Side-chain swaps in a minibinder against the Rho-binding antiterminator

The target was the Rho-binding antiterminator from a Gammaproteobacteria bacterium.

Target sequence: MTTDYHPIGCDQHSVLELLALRQVPVEVQAITDDGAPSTCSGRVSDLLTRGGAEYLVVRDAGGQTTSIRLDRLVTISRRDGDVLWRRESVV

Starting minibinder: NLRFLLIVRYIDEKTGNPMMITGLLTGINPKTGKLKVKIRVIIPGKNERAQIEVEVPSIEEAYKEILEIAEKNYPKYRLIKAELIIAEVEQ

This is the structural model for those sequences.
Amino acid sequence: MTTDYHPIGCDQHSVLELLALRQVPVEVQAITDDGAPSTCSGRVSDLLTRGGAEYLVVRDAGGQTTSIRLDRLVTISRRDGDVLWRRESVV
Amino acid sequence: NLRFLLIVRYIDEKTGNPMMITGLLTGINPKTGKLKVKIRVIIPGKNERAQIEVEVPSIEEAYKEILEIAEKNYPKYRLIKAELIIAEVEQ
Repeated sequence: MTTDYHPIGCDQHSVLELLALRQVPVEVQAITDDGAPSTCSGRVSDLLTRGGAEYLVVRDAGGQTTSIRLDRLVTISRRDGDVLWRRESVV
Repeated sequence: NLRFLLIVRYIDEKTGNPMMITGLLTGINPKTGKLKVKIRVIIPGKNERAQIEVEVPSIEEAYKEILEIAEKNYPKYRLIKAELIIAEVEQ
């Protein structure tokens, strides 16, 4: 598990820090461990480093949190569709 | 609710590799009035870092904590930029 985590760059990380600062309401499109698309909705509440990986923490209206590995994020957008963050293309 | 984010950027001049240390205000200790600040170190390509939380009396002391972490643990990195972002978060 930890051997497949690929850290994102500083600039992309700083955008995520700004989302957590403002607790921005978002729709997150990501990939599961198996490579399938997934989505979740809520406010960006934190960033977490654990076990050699980094996670975006999203809290829904009911207080439930979802932690998403940063290297599995695809896009983060506002509920109106405005894209706030997009994974950089691999060169 | 006013919150702040410190973003402090470094470079290893020999390799050109960047490092970023962030400090995010997560709360205020109501008994002491001190700021709770979560500090993260981001080095692309490295996964082995814990986030830490400190309690400091001011933003200036939060910044000093970040500088001390860099000087003690990452002495090959030179400071290139520091930014303070202040945001209002609605509840």

All structures and binding outcomes described here were computed, and none was measured.

1. The first variant changed Met20 to Ile and Gln51 to Leu in the starting binder, and predicted binding suffered. Met20, on strand 2, had lain across the target's Cys10, His13 and Ser14, whereas the shorter, branched Ile reached only Cys10. Gln51, on strand 4, had only grazed the target, and Leu found no lasting contact. Reduced packing at position 20 seemed the likelier cause, though the swaps were not separated. The starting design remained the template.

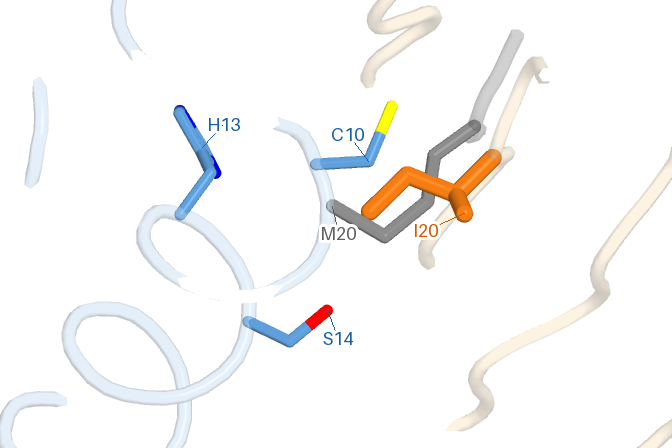
Met20 to Ile, with the old side chain gray, the new one orange, and target residues Cys10, His13 and Ser14 blue. Dashes in these pictures mark polar contacts in a single prediction; a bond that most other predictions lack is treated as absent in the text.

2. Next to the template, the Val89 to Ala variant was predicted to bind better. In the binder's C-terminal loop, Val had rested against the target's Arg22 and Gln23, and Ala kept only Gln23. However, the neighboring binder residue Glu90 now engaged Arg22 through packing, a salt bridge and a hydrogen bond between backbones. The smaller side chain probably let the tail settle against the target. This variant became the template.

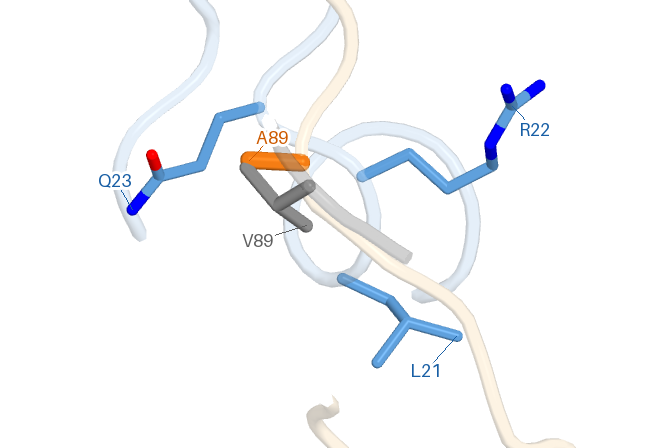
Val89 to Ala, beside target residues Leu21, Arg22 and Gln23.

3. With Arg40 to Tyr and Glu90 to His installed, the design was expected to be a far inferior binder. On strand 3, Tyr kept Arg40's hydrogen bond to the backbone of target Leu47 and packed against target His13 and Glu17, but could not replace the salt bridge to Glu17. His90 gave up all of Glu90's contacts, including salt bridges to target Arg22 and Arg78, and the binder shifted position. Losing charge pairs at two separate sites plausibly explained the drop.

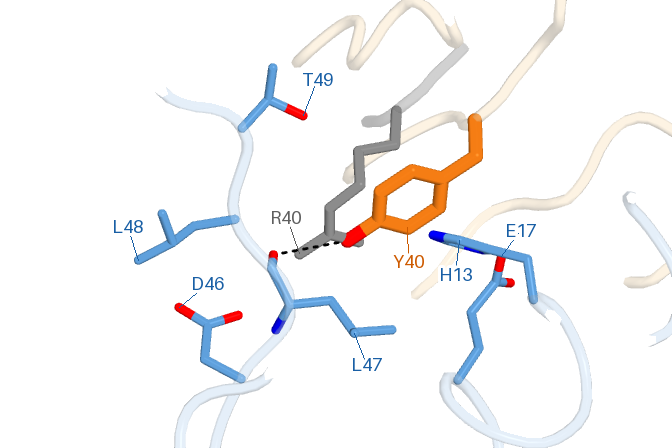
Arg40 to Tyr, with target residues including His13, Glu17, Asp46 and Leu47.

4. Glu90 to Ser appeared to impair binding in the model. Ser preserved the main-chain hydrogen bonds to target Arg22 and Arg43, but lost the salt bridges to Arg22 and Arg78 and the packing against the target's Arg22, Val24 and Pro25. As a lone swap, it suggested that glutamate's charge, reach or both mattered beside this basic patch.

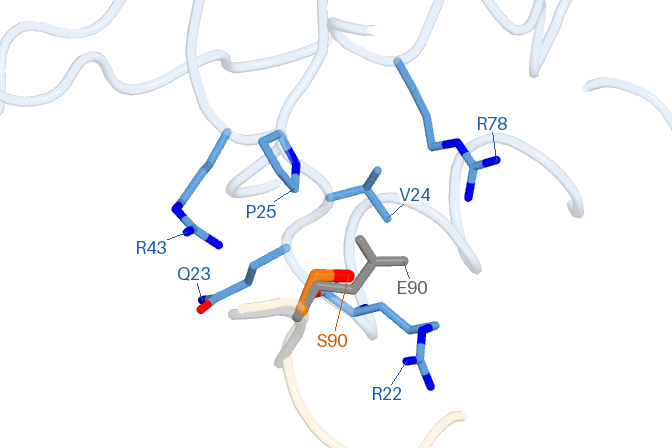
Glu90 to Ser, with target residues including Arg22, Arg43 and Arg78.

5. When Leu24 to Trp was paired with Glu90 to Met, predicted binding suffered badly. Leu24, on strand 2, had touched target Leu21, while Glu90 had held the basic patch. The variant could not be placed reliably on the target, so its contacts were unknown. Crowding by the indole and loss of the acid were both possible causes.

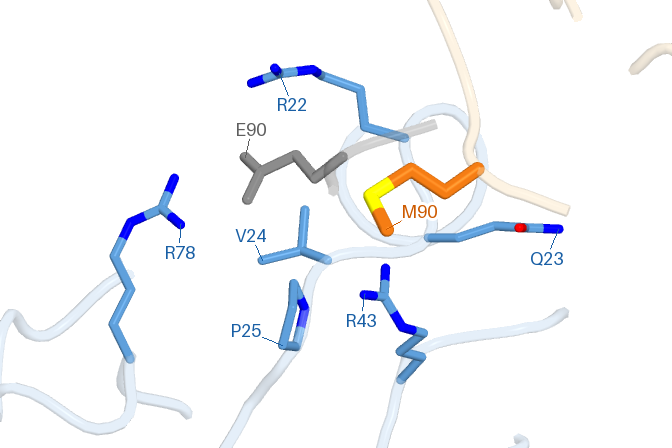
Glu90 to Met, overlaid on the earlier design's pose, near target Arg22, Arg43 and Arg78.

6. Compared with the template, the variant carrying Glu13 to Lys and Leu25 to Met was computed to bind better. Neither position, 13 in a loop or 25 on strand 2, made a lasting target contact before or after. Elsewhere, binder Arg3 gained packing against target Leu21, and binder Ile42 replaced Pro18 against target Cys10. These small changes did not clearly explain the gain. Both swaps were carried forward, with neither singled out.

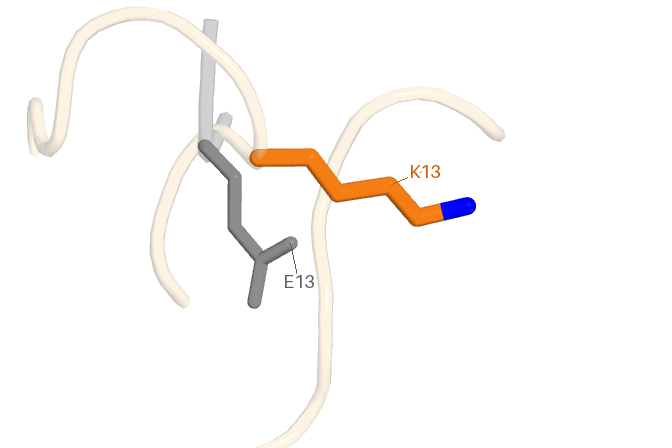
Glu13 to Lys, with no target residue close enough to draw.

7. With Gln51 to Ser in place, the design was predicted to be a roughly equivalent binder. In this template Gln51 lay against target Thr49 and hydrogen bonded to its side chain and backbone, while the shorter Ser scarcely reached it. Those bonds apparently added little, as often happens where water can substitute. The template was unchanged.

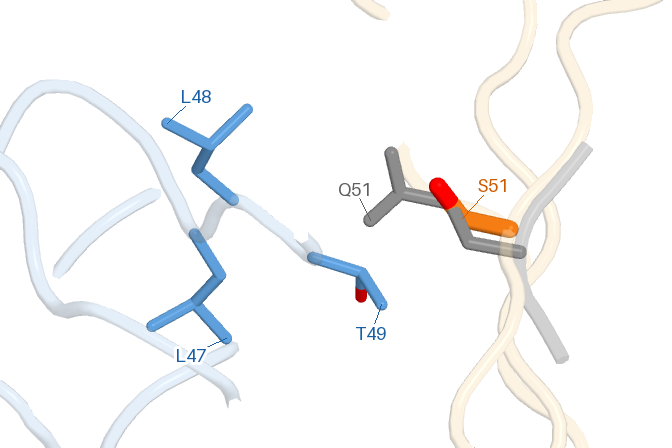
Gln51 to Ser, beside target residues Leu47, Leu48 and Thr49.

8. Lys38 to Asn appeared to have little effect on modelled binding and was not kept. On strand 3, Lys had formed a salt bridge with target Asp46 and a hydrogen bond to the backbone of target Leu47. Asn retained a hydrogen bond to Asp46, suggesting that a neutral polar partner could serve this carboxylate.

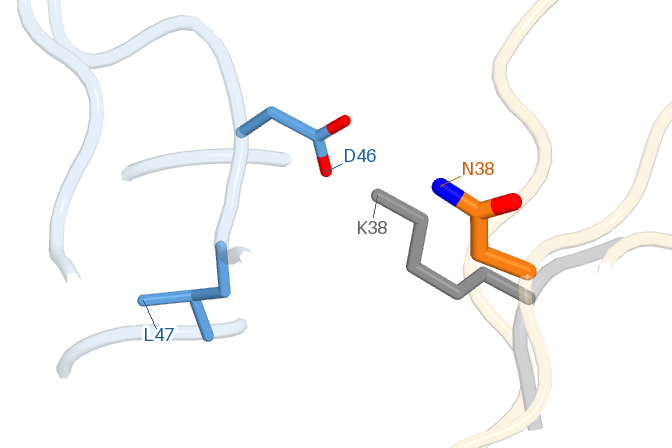
Lys38 to Asn, beside target residues Asp46 and Leu47.

9. For Ile42 to His together with Glu88 to Leu, predicted binding weakened. On strand 3, His kept Ile's packing against target Cys10 and His13 and added hydrogen bonds to the target's Glu54 and Ile8 backbone. Loop position 88 only brushed target Arg22 either way. Meanwhile, binder Arg3 lost its hold on target Ala20 and Leu21, which may have outweighed the new bonds.

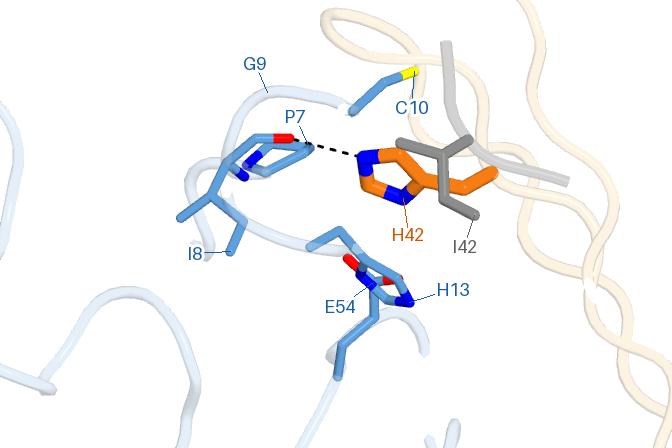
Ile42 to His, with target residues including Ile8, Cys10, His13 and Glu54.

10. Set against the template, the Gly45 to Ala variant was predicted to bind better. This loop position made no persistent target contact in either form, but binder Pro44, Arg49 and Pro18 gained packing against target Pro7, Tyr5 and Cys10, respectively, while binder Ile42 left Cys10. Ala allows fewer backbone conformations than Gly and may have steadied the loop. This variant became the template.

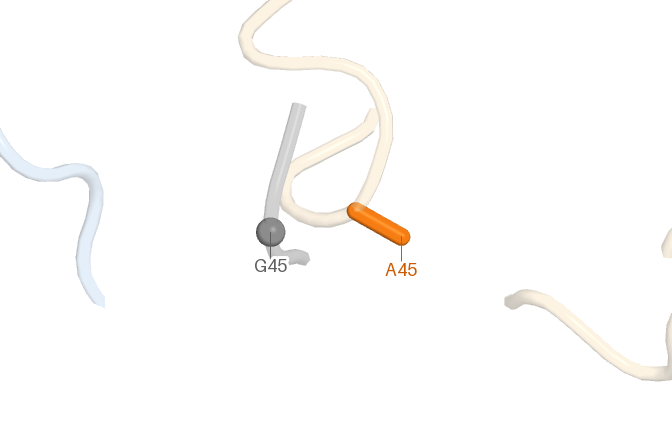
Gly45 to Ala, with no target residue near enough to show.

11. With Arg49 to Met installed, the binder was expected to perform about equally well. On strand 4, Met preserved the packing against target Tyr5, Thr49, Gly52, Ala53 and Glu54, while losing the Glu54 salt bridge and the hydrogen bond to the Gly52 backbone. A long side chain covering this surface seemed more important than its charge. The template kept Arg.

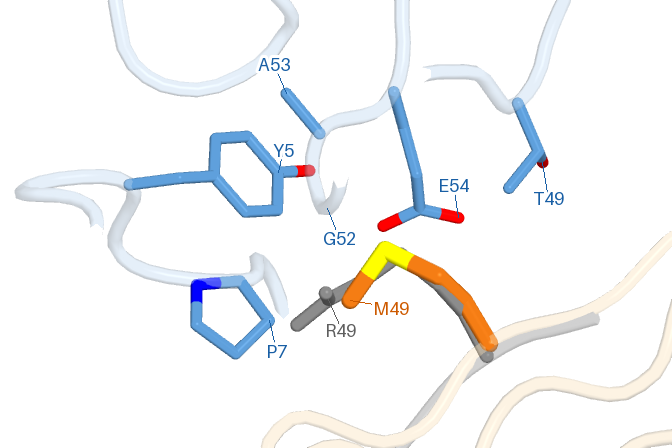
Arg49 to Met, with target residues including Tyr5, Gly52 and Glu54.

12. Arg9 to Phe with Pro44 to Ser appeared to impair computed binding severely. Arg9, on strand 1, had made a salt bridge to target Asp11 and a hydrogen bond to target Ser14, and Phe could offer neither. In the loop, Ser44 exchanged proline's packing against target Pro7, Gly9 and Cys10 for a hydrogen bond to the Cys10 backbone. Either loss, or both, could have been responsible.

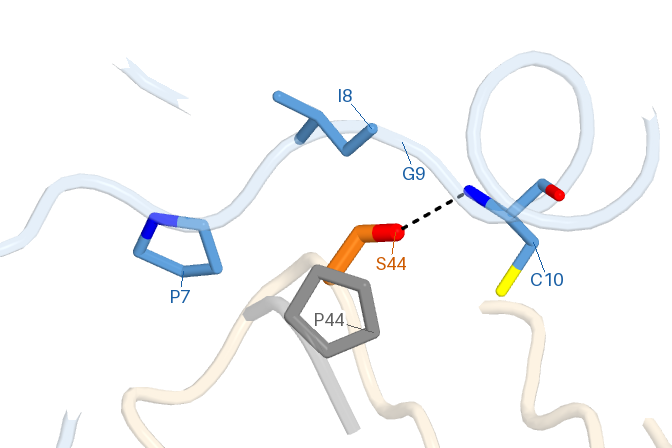
Pro44 to Ser, beside target residues Pro7, Ile8, Gly9 and Cys10.

13. As for Leu24 to Met, predicted binding was essentially unaffected. Leu had touched only Leu21 on the target helix, and the flexible Met also reached that helix's Glu17 and Ala20. The wider contact brought no evident benefit, perhaps because ordering a methionine has its own cost, and Leu stayed.

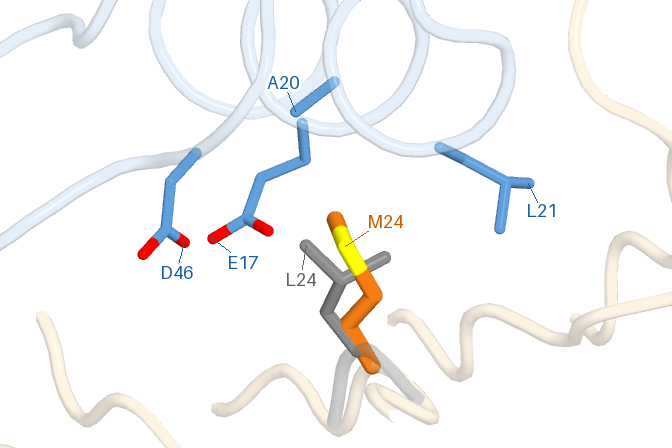
Leu24 to Met, with target residues including Glu17, Ala20 and Leu21.

14. Next to the template, the variant with Pro44 to Met and Glu90 to Tyr was predicted to bind far worse. Met44 touched target Ile8 and Gly9 but let go of Pro7 and Cys10. Tyr90 preserved the tail's main-chain hydrogen bonds and packing, yet lost the salt bridge to target Arg78. Both proline's rigid fit and glutamate's charge may have been missed, though their shares could not be separated.

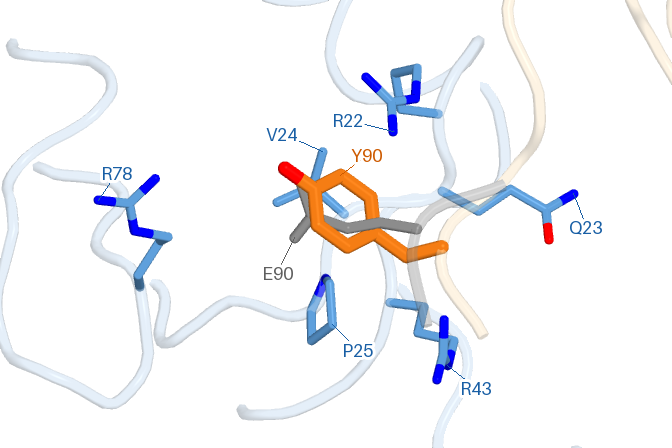
Glu90 to Tyr, with target residues including Arg22, Val24, Pro25 and Arg78.

15. With Arg3 to Gln and Arg40 to Tyr in place, the design was modelled as a much poorer binder. Arg3, on strand 1, had hydrogen bonded to the backbone of target Ala20 and Leu21, near the helix end where a positive charge is generally welcome. Gln only skimmed Leu21. Tyr40 again traded the salt bridge to target Glu17 for packing. Both variants containing Tyr40 had thus fared badly, but neither tested it alone.

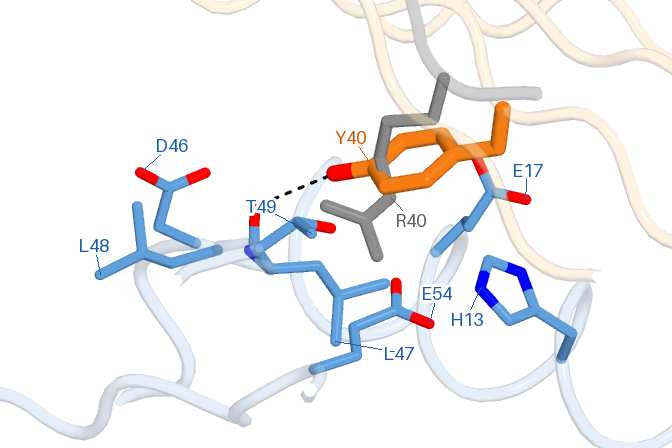
Arg40 to Tyr, among target residues including His13, Glu17 and Leu47.

16. Gln51 to Glu appeared to leave predicted binding about where it was. Nearly identical in shape, Glu maintained the packing and backbone hydrogen bond with target Thr49 and added a bond to its hydroxyl. Like the earlier Ser, it pointed to a tolerant position, and it was not adopted.

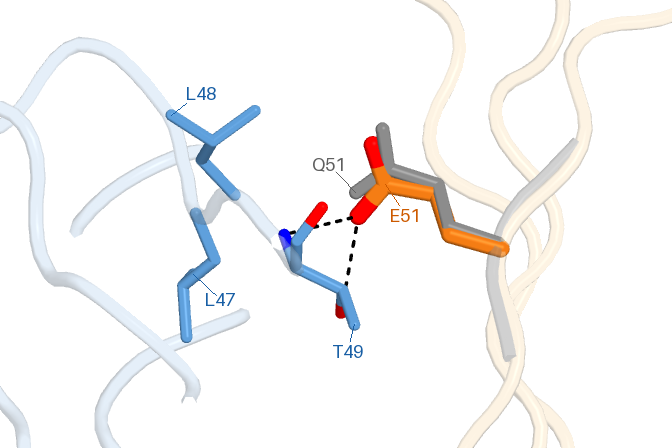
Gln51 to Glu, beside target residues Leu47, Leu48 and Thr49.

17. In the case of Lys38 to Met plus Ala89 to Gly, computed binding suffered. Met38 lost the polar contacts with target Asp46 and Leu47, whereas the tolerated Asn had still bonded to Asp46. Gly89 gave up the packing against target Gln23 and probably loosened the tail. Either swap could have contributed.

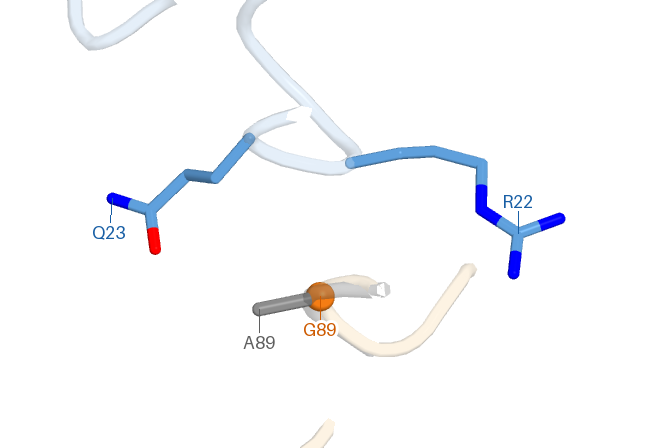
Ala89 to Gly, beside target residues Arg22 and Gln23.

18. Relative to the template, the Glu88 to Gln variant was expected to bind about equally well. Both residues made only glancing contact with target Arg22, so the charge at this loop position seemed dispensable. The template kept Glu.

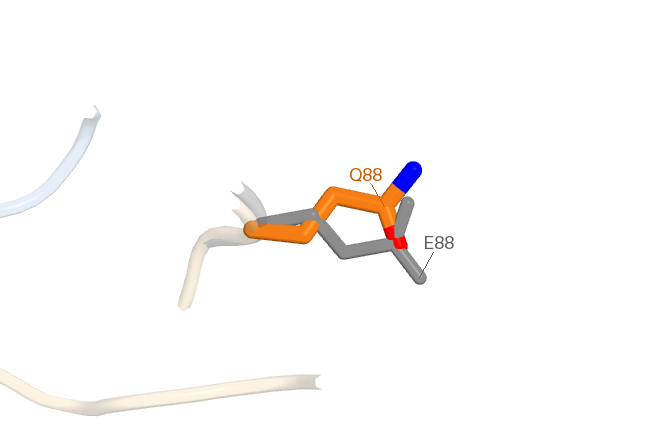
Glu88 to Gln, with no target residue within drawing range.

19. With Lys76 to Gly installed, the design was predicted to be a comparable binder. Neither residue engaged the target from this loop, so there was apparently little to lose or gain, and the swap was not kept.

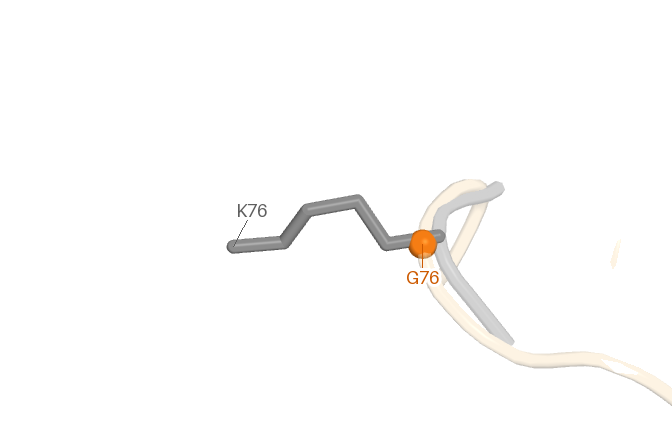
Lys76 to Gly, with no target residue close enough to appear.

The best design was the template established by variant 10, carrying Glu13 to Lys, Leu25 to Met, Gly45 to Ala and Val89 to Ala. It was predicted to bind far better than the starting design, with a confidently modelled interface.

Final minibinder: NLRFLLIVRYIDKKTGNPMMITGLMTGINPKTGKLKVKIRVIIPAKNERAQIEVEVPSIEEAYKEILEIAEKNYPKYRLIKAELIIAEAEQ

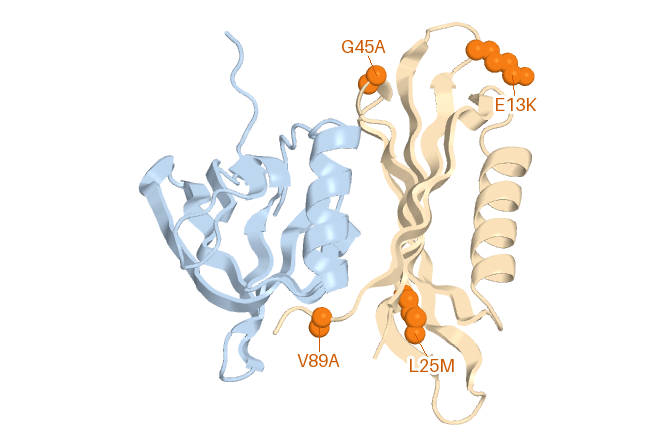
The final complex, with the target pale blue, the binder pale orange, and side chains that differ from the start as orange spheres.

Overall, the predictions favored a sheet with a nonpolar center laid across the target helix. Binder Leu5, Leu24, Ile85 and Ala87 surrounded target Leu21, although only Leu24 was varied, while binder Met20, Ile42 and Pro44 covered the target between Pro7 and Ser14. Around this center, the favored designs kept Arg3 at the helix end, Arg9 against target Asp11, Arg40 against target Glu17, and Glu90 at the basic patch. Of these charges, only Glu90 was tested alone.

The predictions also favored Ala at binder loop positions 45 and 89, and accepted Lys or Asn at 38 and a long Arg or Met at 49. Positions 51, 76 and 88 tolerated the single swaps tried. The changes to avoid were removing the acid at 90 and, on the weaker evidence of paired swaps, replacing Arg3, Arg9, Arg40 or Pro44, shortening Met20, or putting a bulky ring at 24.